# Minibinder interface review: Peptidase M15

The target is Peptidase M15 from Colwellia sp. RSH04.

Target sequence: MSNSELKDKVVNWHQYRYPTIDNIPNEQSINAISDLCSNILLPIQNEFGEVSVTYGFTSHSLLKEIQKLNPSHIAPNLDQHASYEKNSRGKVICGRGGAACDIVVTGFESNMYEIAKWAADKLQLDRMYLYGNERPVHLSFGPENSRFIQIMNMRMDGRRFPGKRGTCKELSNLIGIADEL

Starting binder: QTLDEAVDAYLRMDRAERKAVWQAYQNAPNDSPEYRELYRLFYELSERTGLEASDHAEEQLEQFLRV

In silico complex, binder last:
């Protein structure tokens, strides 16, 4: 299993859902995606098996198409999935830099917290968002190296709401505590 | 201060004031009364305005600035 195959998954995750959109990373974004693959995805794949990318790299064009098809109040201009991509005014979309993707590991679709615990313990990650034990995990790699974790609670209507956060050392505690209204 | 009063106060704020409230939420200790109060405020704001869920905290912030 190779870094180039993982890079392809991170860049081309969109093709089925958005077949007419070019999703071409700039040079700096290519380098950041390669680093994400080498430092986060390949170690996970070597430990647990095949990684699938459910949401990956987003060029400015792809972000605009996503927003067009989802006419919500979301402001994608702050998205680490955009890596070092720039908007139409030439400004970097995500000031943190680096790269991010959401993943599922084959055979762990109902136990993604085991992947998250291992990654938090073993890997040099920037951010991790947790959506539940049966959901993809958001992972990033980048210069801030924040080791930041946040729980994304599910509302009764199925929407997500950001909840408790902490560091990688606190992950087991975070997933054991539910937010209450 | 009631939840309704807190929502009304937030809605009267300008963008900089709203950002400060969001930062207070992001910095509040997980088990603090401040966290619980601000969690309830932003949860109620999201309910009233029908905001779409965001996978990213920065995108969620922008939505709350604009409510």
């Amino acid at each position: 299993m190779s870094n180039s195959e993982l890079k392809d998954k991170v860049v081309n995750w969109h093709q089925y859902r958005y077949p007419t959109i070019d999703n071409i990373p700039n040079e700096q974004s290519i380098n950041a995606i390669s680093d994400l693959c080498s430092n986060i995805l390949l170690p996970i794949q070597n430990e647990f098996g095949e990684v699938s990318v459910t949401y990956g790299f987003t060029s400015h064009s792809l972000l605009k198409e996503i927003q067009k098809l989802n006419p919500s109040h979301i402001a994608p201009n702050l998205d680490q999935h955009a890596s070092y991509e720039k908007n139409s005014r030439g400004k970097v979309i995500c000031g943190r830099g680096g790269a991010a993707c959401d993943i599922v590991v084959t055979g762990f679709e109902s136990n993604m917290y085991e992947i998250a615990k291992w990654a938090a313990d073993k890997l040099q990650l920037d951010r991790m968002y947790l959506y539940g034990n049966e959901r993809p995990v958001h992972l990033s790699f980048g210069p801030e190296n924040s080791r930041f974790i946040q729980i994304m609670n599910m509302r009764m209507d199925g929407r997500r709401f950001p909840g408790k956060r902490g560091t990688c050392k606190e992950l087991s505690n975070l997933i054991g505590i539910a937010d209450e209204l | 201060q009631t939840l309704d009063e807190a929502v009304d106060a937030y809605l009267r704020m300008d963008r900089a004031e709203r950002k400060a409230v969001w930062q207070a939420y992001q910095n509040a200790p997980n088990d603090s009364p401040e966290y619980r109060e601000l969690y309830r405020l932003f949860y109620e704001l999201s309910e009233r305005t029908g905001l779409e869920a965001s996978d990213h905290a920065e995108e969620q912030l922008e939505q709350f600035l604009r409510v």

Every structure here, and every gain, loss or lack of change in binding, is a computed estimate rather than a measurement.

## Helix 4 and the contacts around the target's Arg165

Step 1 makes the replacements Y35G and E58L in the starting design, the initial reference, and is predicted to impair binding. The binder's Tyr35, on helix 3, lies against target residues Gly163 to Arg165 and hydrogen-bonds to Asp179 and the Lys164 backbone. Its Glu58, on helix 4, forms salt bridges with the target's Arg96 and Arg127. Glycine removes the ring and leucine the charge, but the variant cannot be placed reliably, and either could be responsible.

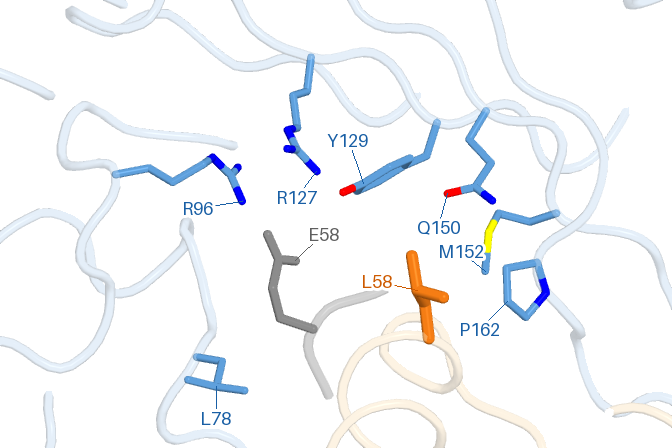
E58L overlaid on the earlier pose, with the old side chain gray, the new one orange, and target residues including Leu78, Arg96 and Arg127 blue. Here and below, any dashes link polar atoms that lie close in one sampled model; a bond that most other predictions lack is treated as absent in the text.

Step 2, G50Y with E58S, leaves predicted affinity about the same, and the reference stays. Loop position 50 gives up its backbone hydrogen bond to the target's Arg159, and Ser58 only grazes the target's Met152. Meanwhile the binder's Glu47 gains a salt bridge to that Arg159. The salt bridges at position 58 therefore seem dispensable in this pose, or else are offset by the new contacts.

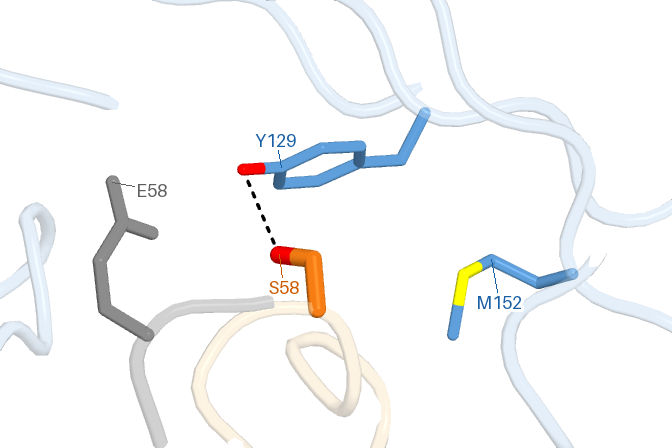
E58S near the target's Tyr129 and Met152, with the old binder overlaid on the new pose.

Step 3 combines N30S, F42N and E62Y and is strongly disfavored by the calculation. In the reference, Asn30 hydrogen-bonds to the backbone of the target's Arg165, Phe42 rests on the target's Phe161, and Glu62 meets the target's Ala75. No dependable pose emerges. Putting a small amide in place of an aromatic contact is a plausible cost, though it is not tested alone.

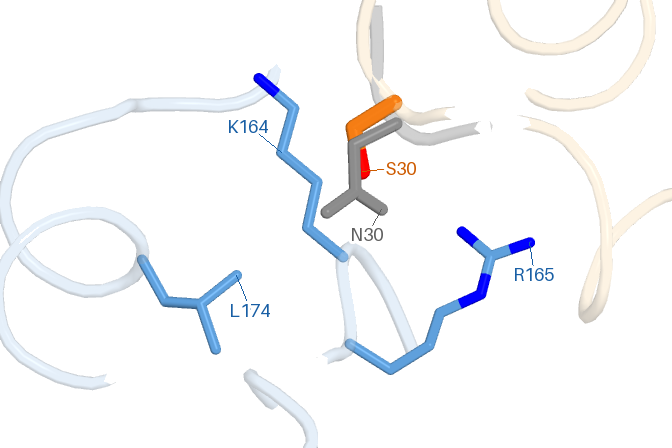
N30S overlaid on the earlier pose beside the target's Lys164, Arg165 and Leu174.

## The loop before helix 4 and its flanking helices

Step 4 introduces S54D, H56D and A57P, and the variant is predicted to bind more tightly. Position 56 trades a hydrogen bond with the target's His81 for a salt bridge with its Arg96. Pro57 packs against the target's Tyr129 and Gln150, which alanine scarcely reached, while Asp54 makes only glancing contact. An acid suits this basic patch, and proline may also steady the start of helix 4. All three replacements enter the reference.

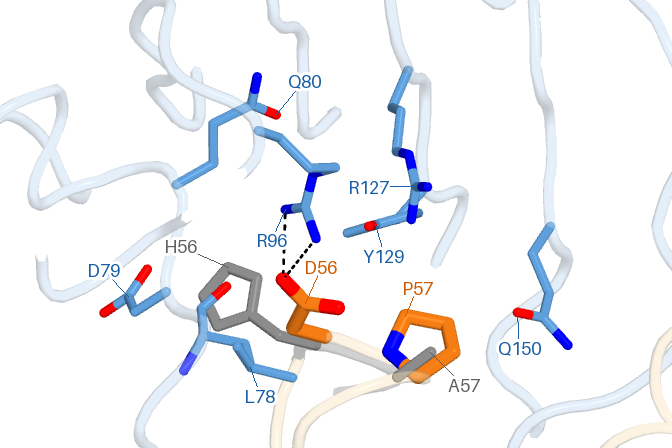
H56D and A57P among target residues including Arg96, Arg127, Tyr129 and Gln150.

With R36H and E47F in step 5, predicted affinity is much lower. Both sit on helix 3, where Arg36 has no lasting target contact and Glu47 pairs with the target's Arg155 and Arg159. Phenylalanine removes that pairing and adds a bulky ring, but without a trustworthy pose the cause remains open.

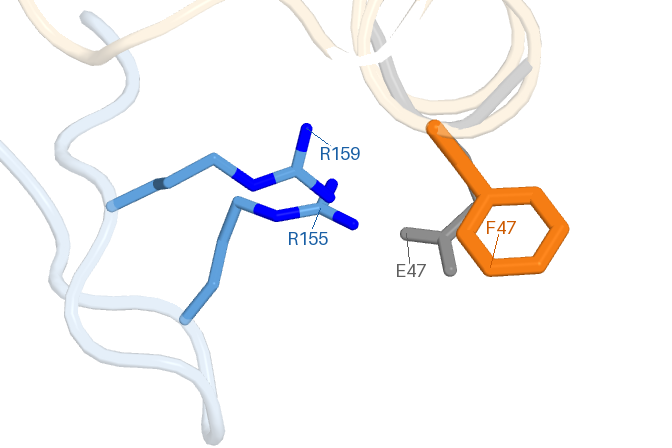
E47F overlaid on the earlier pose next to the target's Arg155 and Arg159.

Step 6, Y35L with Q63R, is inferior by the score and yields no reliable pose. Leucine lacks the flat ring and hydroxyl that Tyr35 presents to the target's Lys164 and Asp179. Gln63, which touches the target's Ile74, becomes a cation facing an arginine-rich protein. Together with step 1, this suggests that tyrosine is useful at position 35, although neither step isolates it.

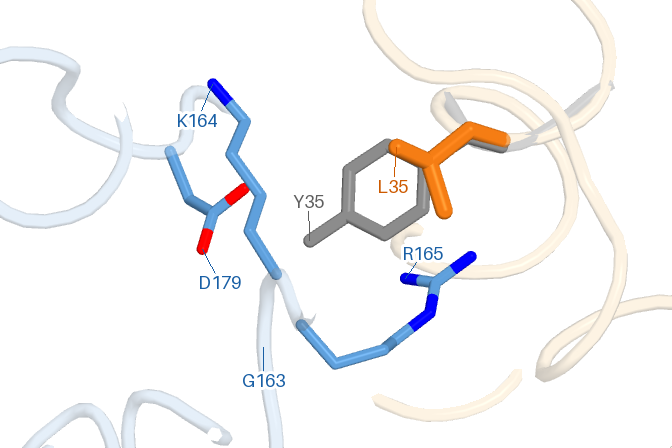
Y35L overlaid on the earlier pose with the target's Gly163, Lys164, Arg165 and Asp179.

Step 7 pairs E47I with A53D and is predicted to improve binding greatly. Ile47 still packs against the target's Arg155, so the glutamate's salt bridges appear unnecessary in this combination. Where Ala53 made only slight contact, Asp53 lies along the target's Arg159 and Arg160 and forms a salt bridge with the latter.

The pose also shifts. The binder's Tyr25, Gln26 and Ala28 release their backbone hydrogen bonds to the target's Arg165. Instead, Tyr25 hydrogen-bonds to the target's Asn153 and packs on its Gly163, whose backbone bonds with Gln26. This reseating of helix 2 may matter as much as the new charge pair. Both replacements are carried forward.

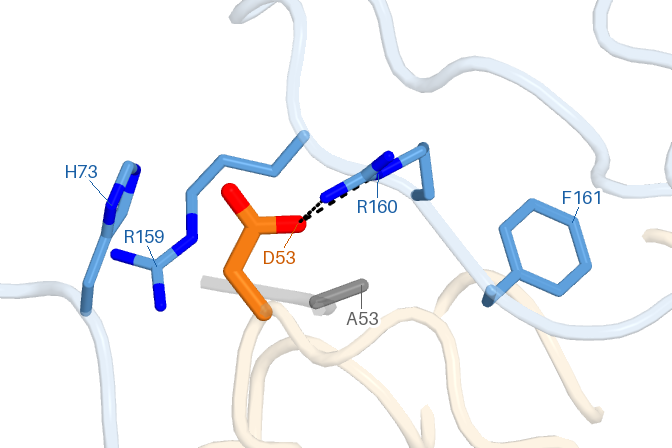
A53D with the target's His73, Arg159, Arg160 and Phe161.

## Helix 2 and the acidic stretch

Step 8, W22F with E58D, is predicted to bind far more weakly. Trp22 on helix 2 covers the target's Pro162 and Arg165, whereas the smaller phenylalanine holds no steady contact. Asp58 keeps the salt bridges to the target's Arg96 and Arg127, yet helix 2 slips back to its earlier arrangement. The lost indole is the likelier cause, though the shorter acid could contribute.

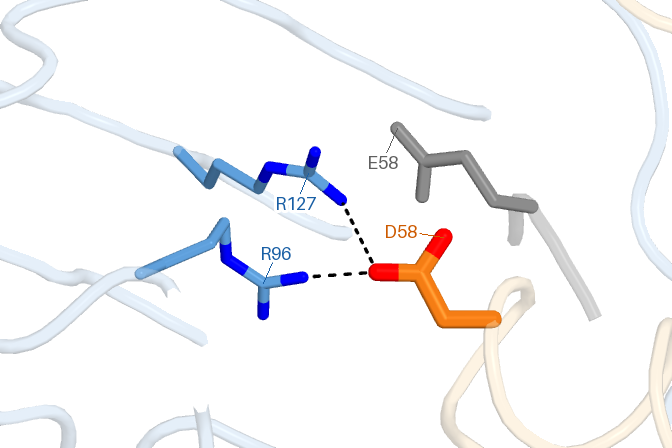
E58D with the target's Arg96 and Arg127.

In step 9, W22F and Y43E together are heavily disfavored by the calculation. Phe22 again fails to engage. Tyr43, on helix 3, had packed against the target's Arg155 and Phe161 and hydrogen-bonded to its Met156 backbone. In a shifted pose, Glu43 instead pairs with the target's Arg96 and Arg127, which the binder's Glu58 loses. New salt bridges apparently do not compensate for the missing aromatic packing.

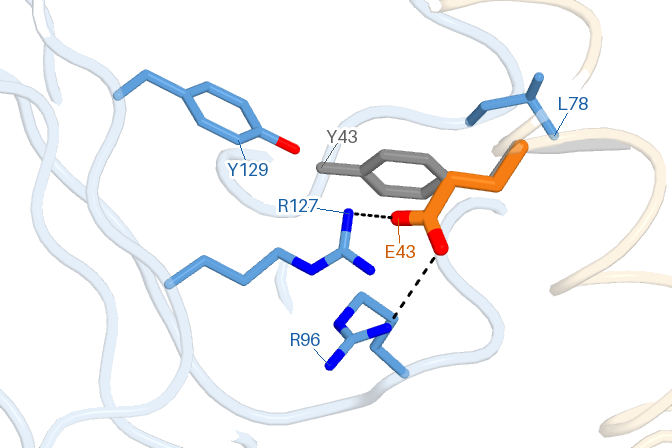
Y43E near the target's Leu78, Arg96, Arg127 and Tyr129, with the old binder overlaid on the new pose.

Step 10 makes D53S, D54E and E58D, and predicted affinity is far lower. Ser53 still touches the target's Arg160 but cannot form the salt bridge. Glu54 remains peripheral, and Asp58 retains its arginine partners. Helix 2 again returns to its earlier seating, consistent with Asp53 helping to hold the newer one.

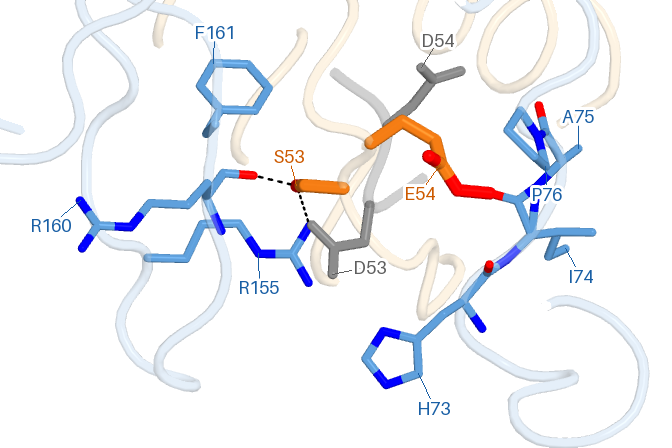
D54E and D53S with target residues including Ile74, Pro76, Arg160 and Phe161.

Step 11, A6R with D55T, is superior by the score. Position 6, on helix 1, has no steady target contact before or after. Asp55 only brushed the target's Met152, while Thr55 packs on its Ile74, a nonpolar partner suited to threonine's methyl group. The binder's Glu58 switches from the target's Arg96 and Arg127 to Arg165, and its Glu59 gains a hydrogen bond to the target's Asn77. The contacts point toward Thr55, but an indirect effect of Arg6 is possible. Both join the reference.

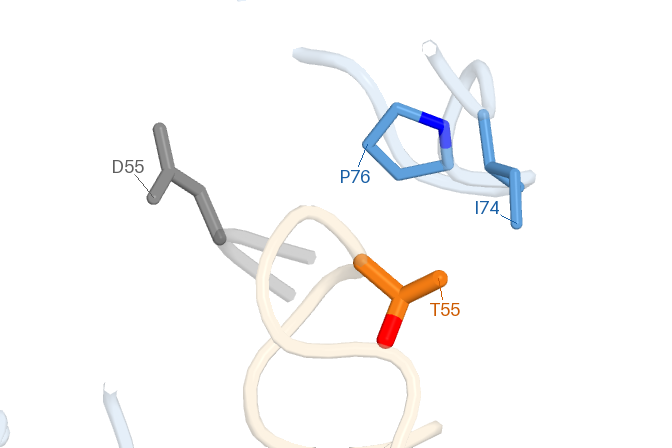
D55T beside the target's Ile74 and Pro76, with the old binder overlaid on the new pose.

Step 12 tries E52V and E58N and is predicted to impair binding severely. Loop position 52 moves from the target's Ile74 to its Ser72, and neutral Asn58 loses the salt bridge to the target's Arg165. On helix 2, Trp22 leaves the target's Pro162 and Tyr25 leaves its Asn153. Since step 2 tolerated serine at position 58, the charge may matter only in the newer pose, or Val52 may be at fault.

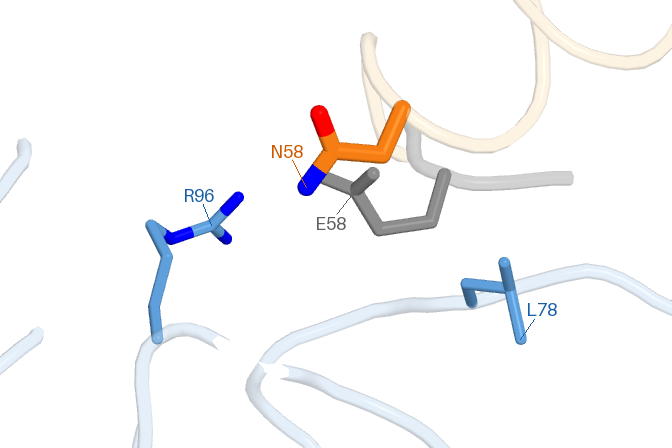
E58N near the target's Leu78 and Arg96, with the old binder overlaid on the new pose.

## The face against the target's Phe161 to Arg165

Step 13, Q26M with L61F, is far inferior by the score. Gln26 hydrogen-bonds to the backbone of the target's Gly163 and Arg165, which methionine's side chain cannot reproduce. Met26 is left with a main-chain bond to that arginine as helix 2 slides back. Position 61, on helix 4, makes little contact as either residue, so the lost amide is the more evident explanation.

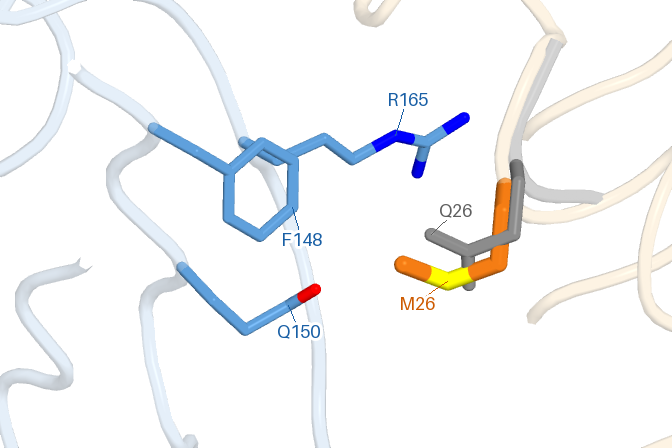
Q26M with the target's Phe148, Gln150 and Arg165, the old binder overlaid on the new pose.

The variant in step 14, with Y25R and F42I, is predicted to bind much more weakly and has no convincing pose. Tyr25 hydrogen-bonds to the target's Asn153 and Pro162 backbone, and arginine would bring positive charge to this already basic strand. Isoleucine keeps position 42 hydrophobic but removes the ring lying on the target's Phe161. As in step 3, aromatic shape may matter there.

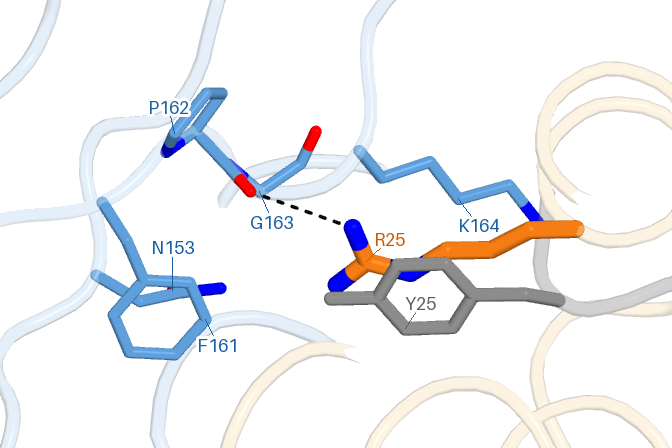
Y25R with the target's Asn153 and Phe161 through Lys164.

## The target's Pro76 loop and neighboring strands

D53G and E59K, in step 15, lower predicted affinity sharply. Gly53 abandons the target's Arg159 and Arg160, and may make the binder's loop more flexible. Lys59 gains a salt bridge with the target's Asp79 but loses the glutamate's hydrogen bonds to its Asn77. Helix 2 loses its newer seating, as it did when Asp53 was replaced in step 10.

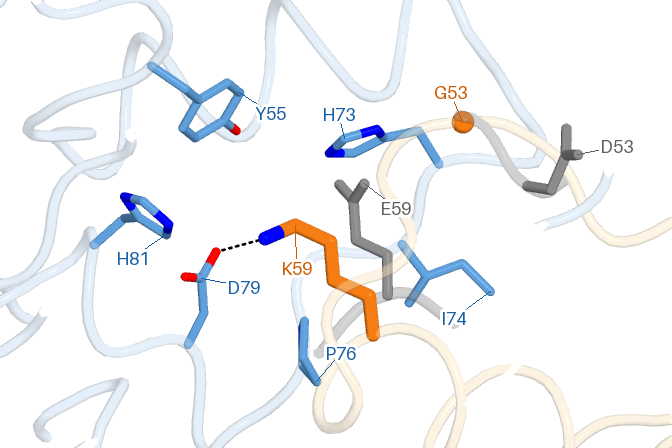
E59K and D53G with target residues including His73, Pro76 and Asp79, the old binder overlaid on the new pose.

Step 16, Y43F with L61D, is strongly disfavored by the calculation. Phenylalanine keeps the ring but lacks the hydroxyl that probably supplies the bond to the target's Met156 backbone. Leu61 hardly contacts the target, so aspartate there might instead disturb the binder's own packing. The pose is too uncertain to separate these possibilities.

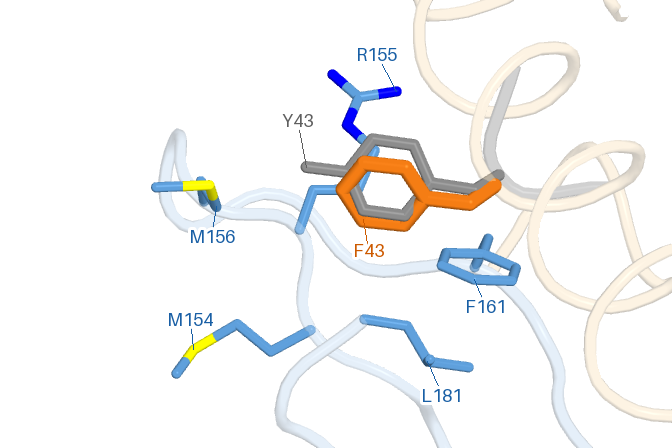
Y43F overlaid on the earlier pose with target residues including Arg155, Met156 and Phe161.

Step 17 puts E58P, E59K and F64L into helix 4, and predicted affinity is much lower. Pro58 loses the salt bridge to the target's Arg165, Lys59 keeps only packing on its Pro76, and Leu64 no longer reaches its Pro162. The pose shifts, and helix 2 gives up contacts too, suggesting that the two helices support each other's placement.

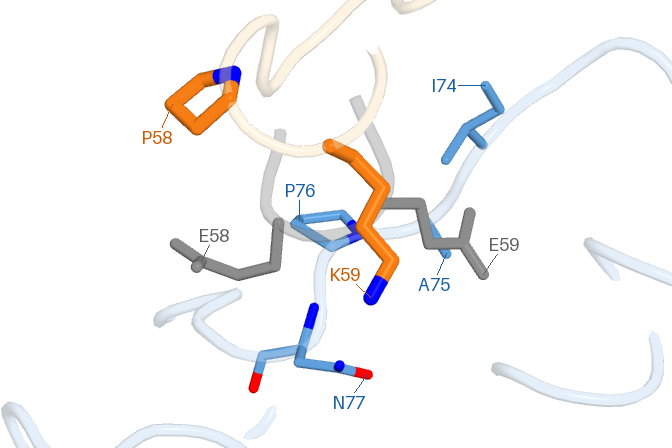
E59K and E58P near the target's Ile74 through Asn77, with the old binder overlaid on the new pose.

Step 18 combines W22V, D56F and P57N and is predicted to impair binding greatly. Val22 loses the tryptophan's contacts. Phe56 leaves the target's Arg96 for its Phe161 and Pro162, and Asn57 merely skims its Leu78 and Tyr129. The binder adopts a different pose, so the new phenylalanine contacts probably reflect displacement rather than a better fit.

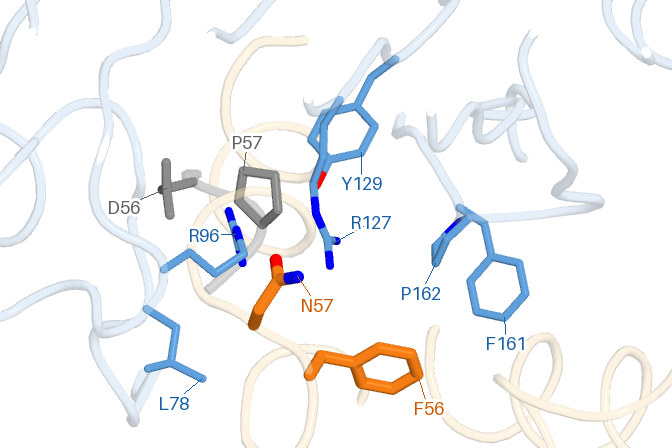
D56F and P57N with target residues including Arg96, Tyr129, Phe161 and Pro162, the old binder overlaid on the new pose.

## What the target wants from a binder

The best design is the reference from step 11, carrying A6R, E47I, A53D, S54D, D55T, H56D and A57P. It is far superior to the start by the score, and its interface is modelled with confidence.

Final binder: QTLDERVDAYLRMDRAERKAVWQAYQNAPNDSPEYRELYRLFYELSIRTGLEDDTDPEEQLEQFLRV

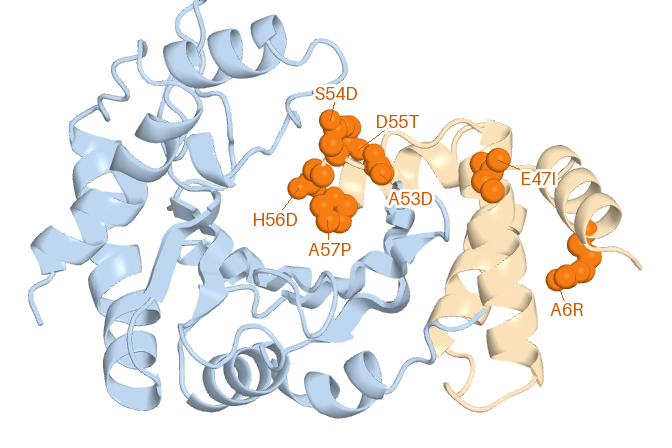
The final complex, with the target pale blue, the binder pale orange, and side chains that differ from the start as orange spheres.

Every step changes several residues, so preferences at single positions are inferences. The predictions favor a broad aromatic face over the target's Phe161 to Arg165 strand, supplied by the binder's Trp22, Tyr25, Tyr35, Phe42, Tyr43 and Phe64, along with the unvaried Tyr39. They also favor polar groups that reach the target's Asn153 and nearby backbone, as the binder's Tyr25, Gln26 and Tyr43 do. At position 47, isoleucine can serve against the target's Arg155 without a charge.

From the loop into helix 4, the calculation favors precisely placed acids: Asp53 by the target's Arg160, Asp56 by its Arg96, Glu58 by its Arg165 and Glu59 by its Asn77. Between them it favors compact packing, with Thr55 on the target's Ile74 and Pro57 on its Tyr129 and Gln150.

The predictions argue against shrinking the aromatics, removing the acid at position 53 or reversing the charge at position 59. A new salt bridge alone is a poor guide on this arginine-rich surface. A more consistent warning is the binder's Tyr25 leaving the target's Asn153 and Gly163, which repeatedly accompanies a large drop in predicted affinity.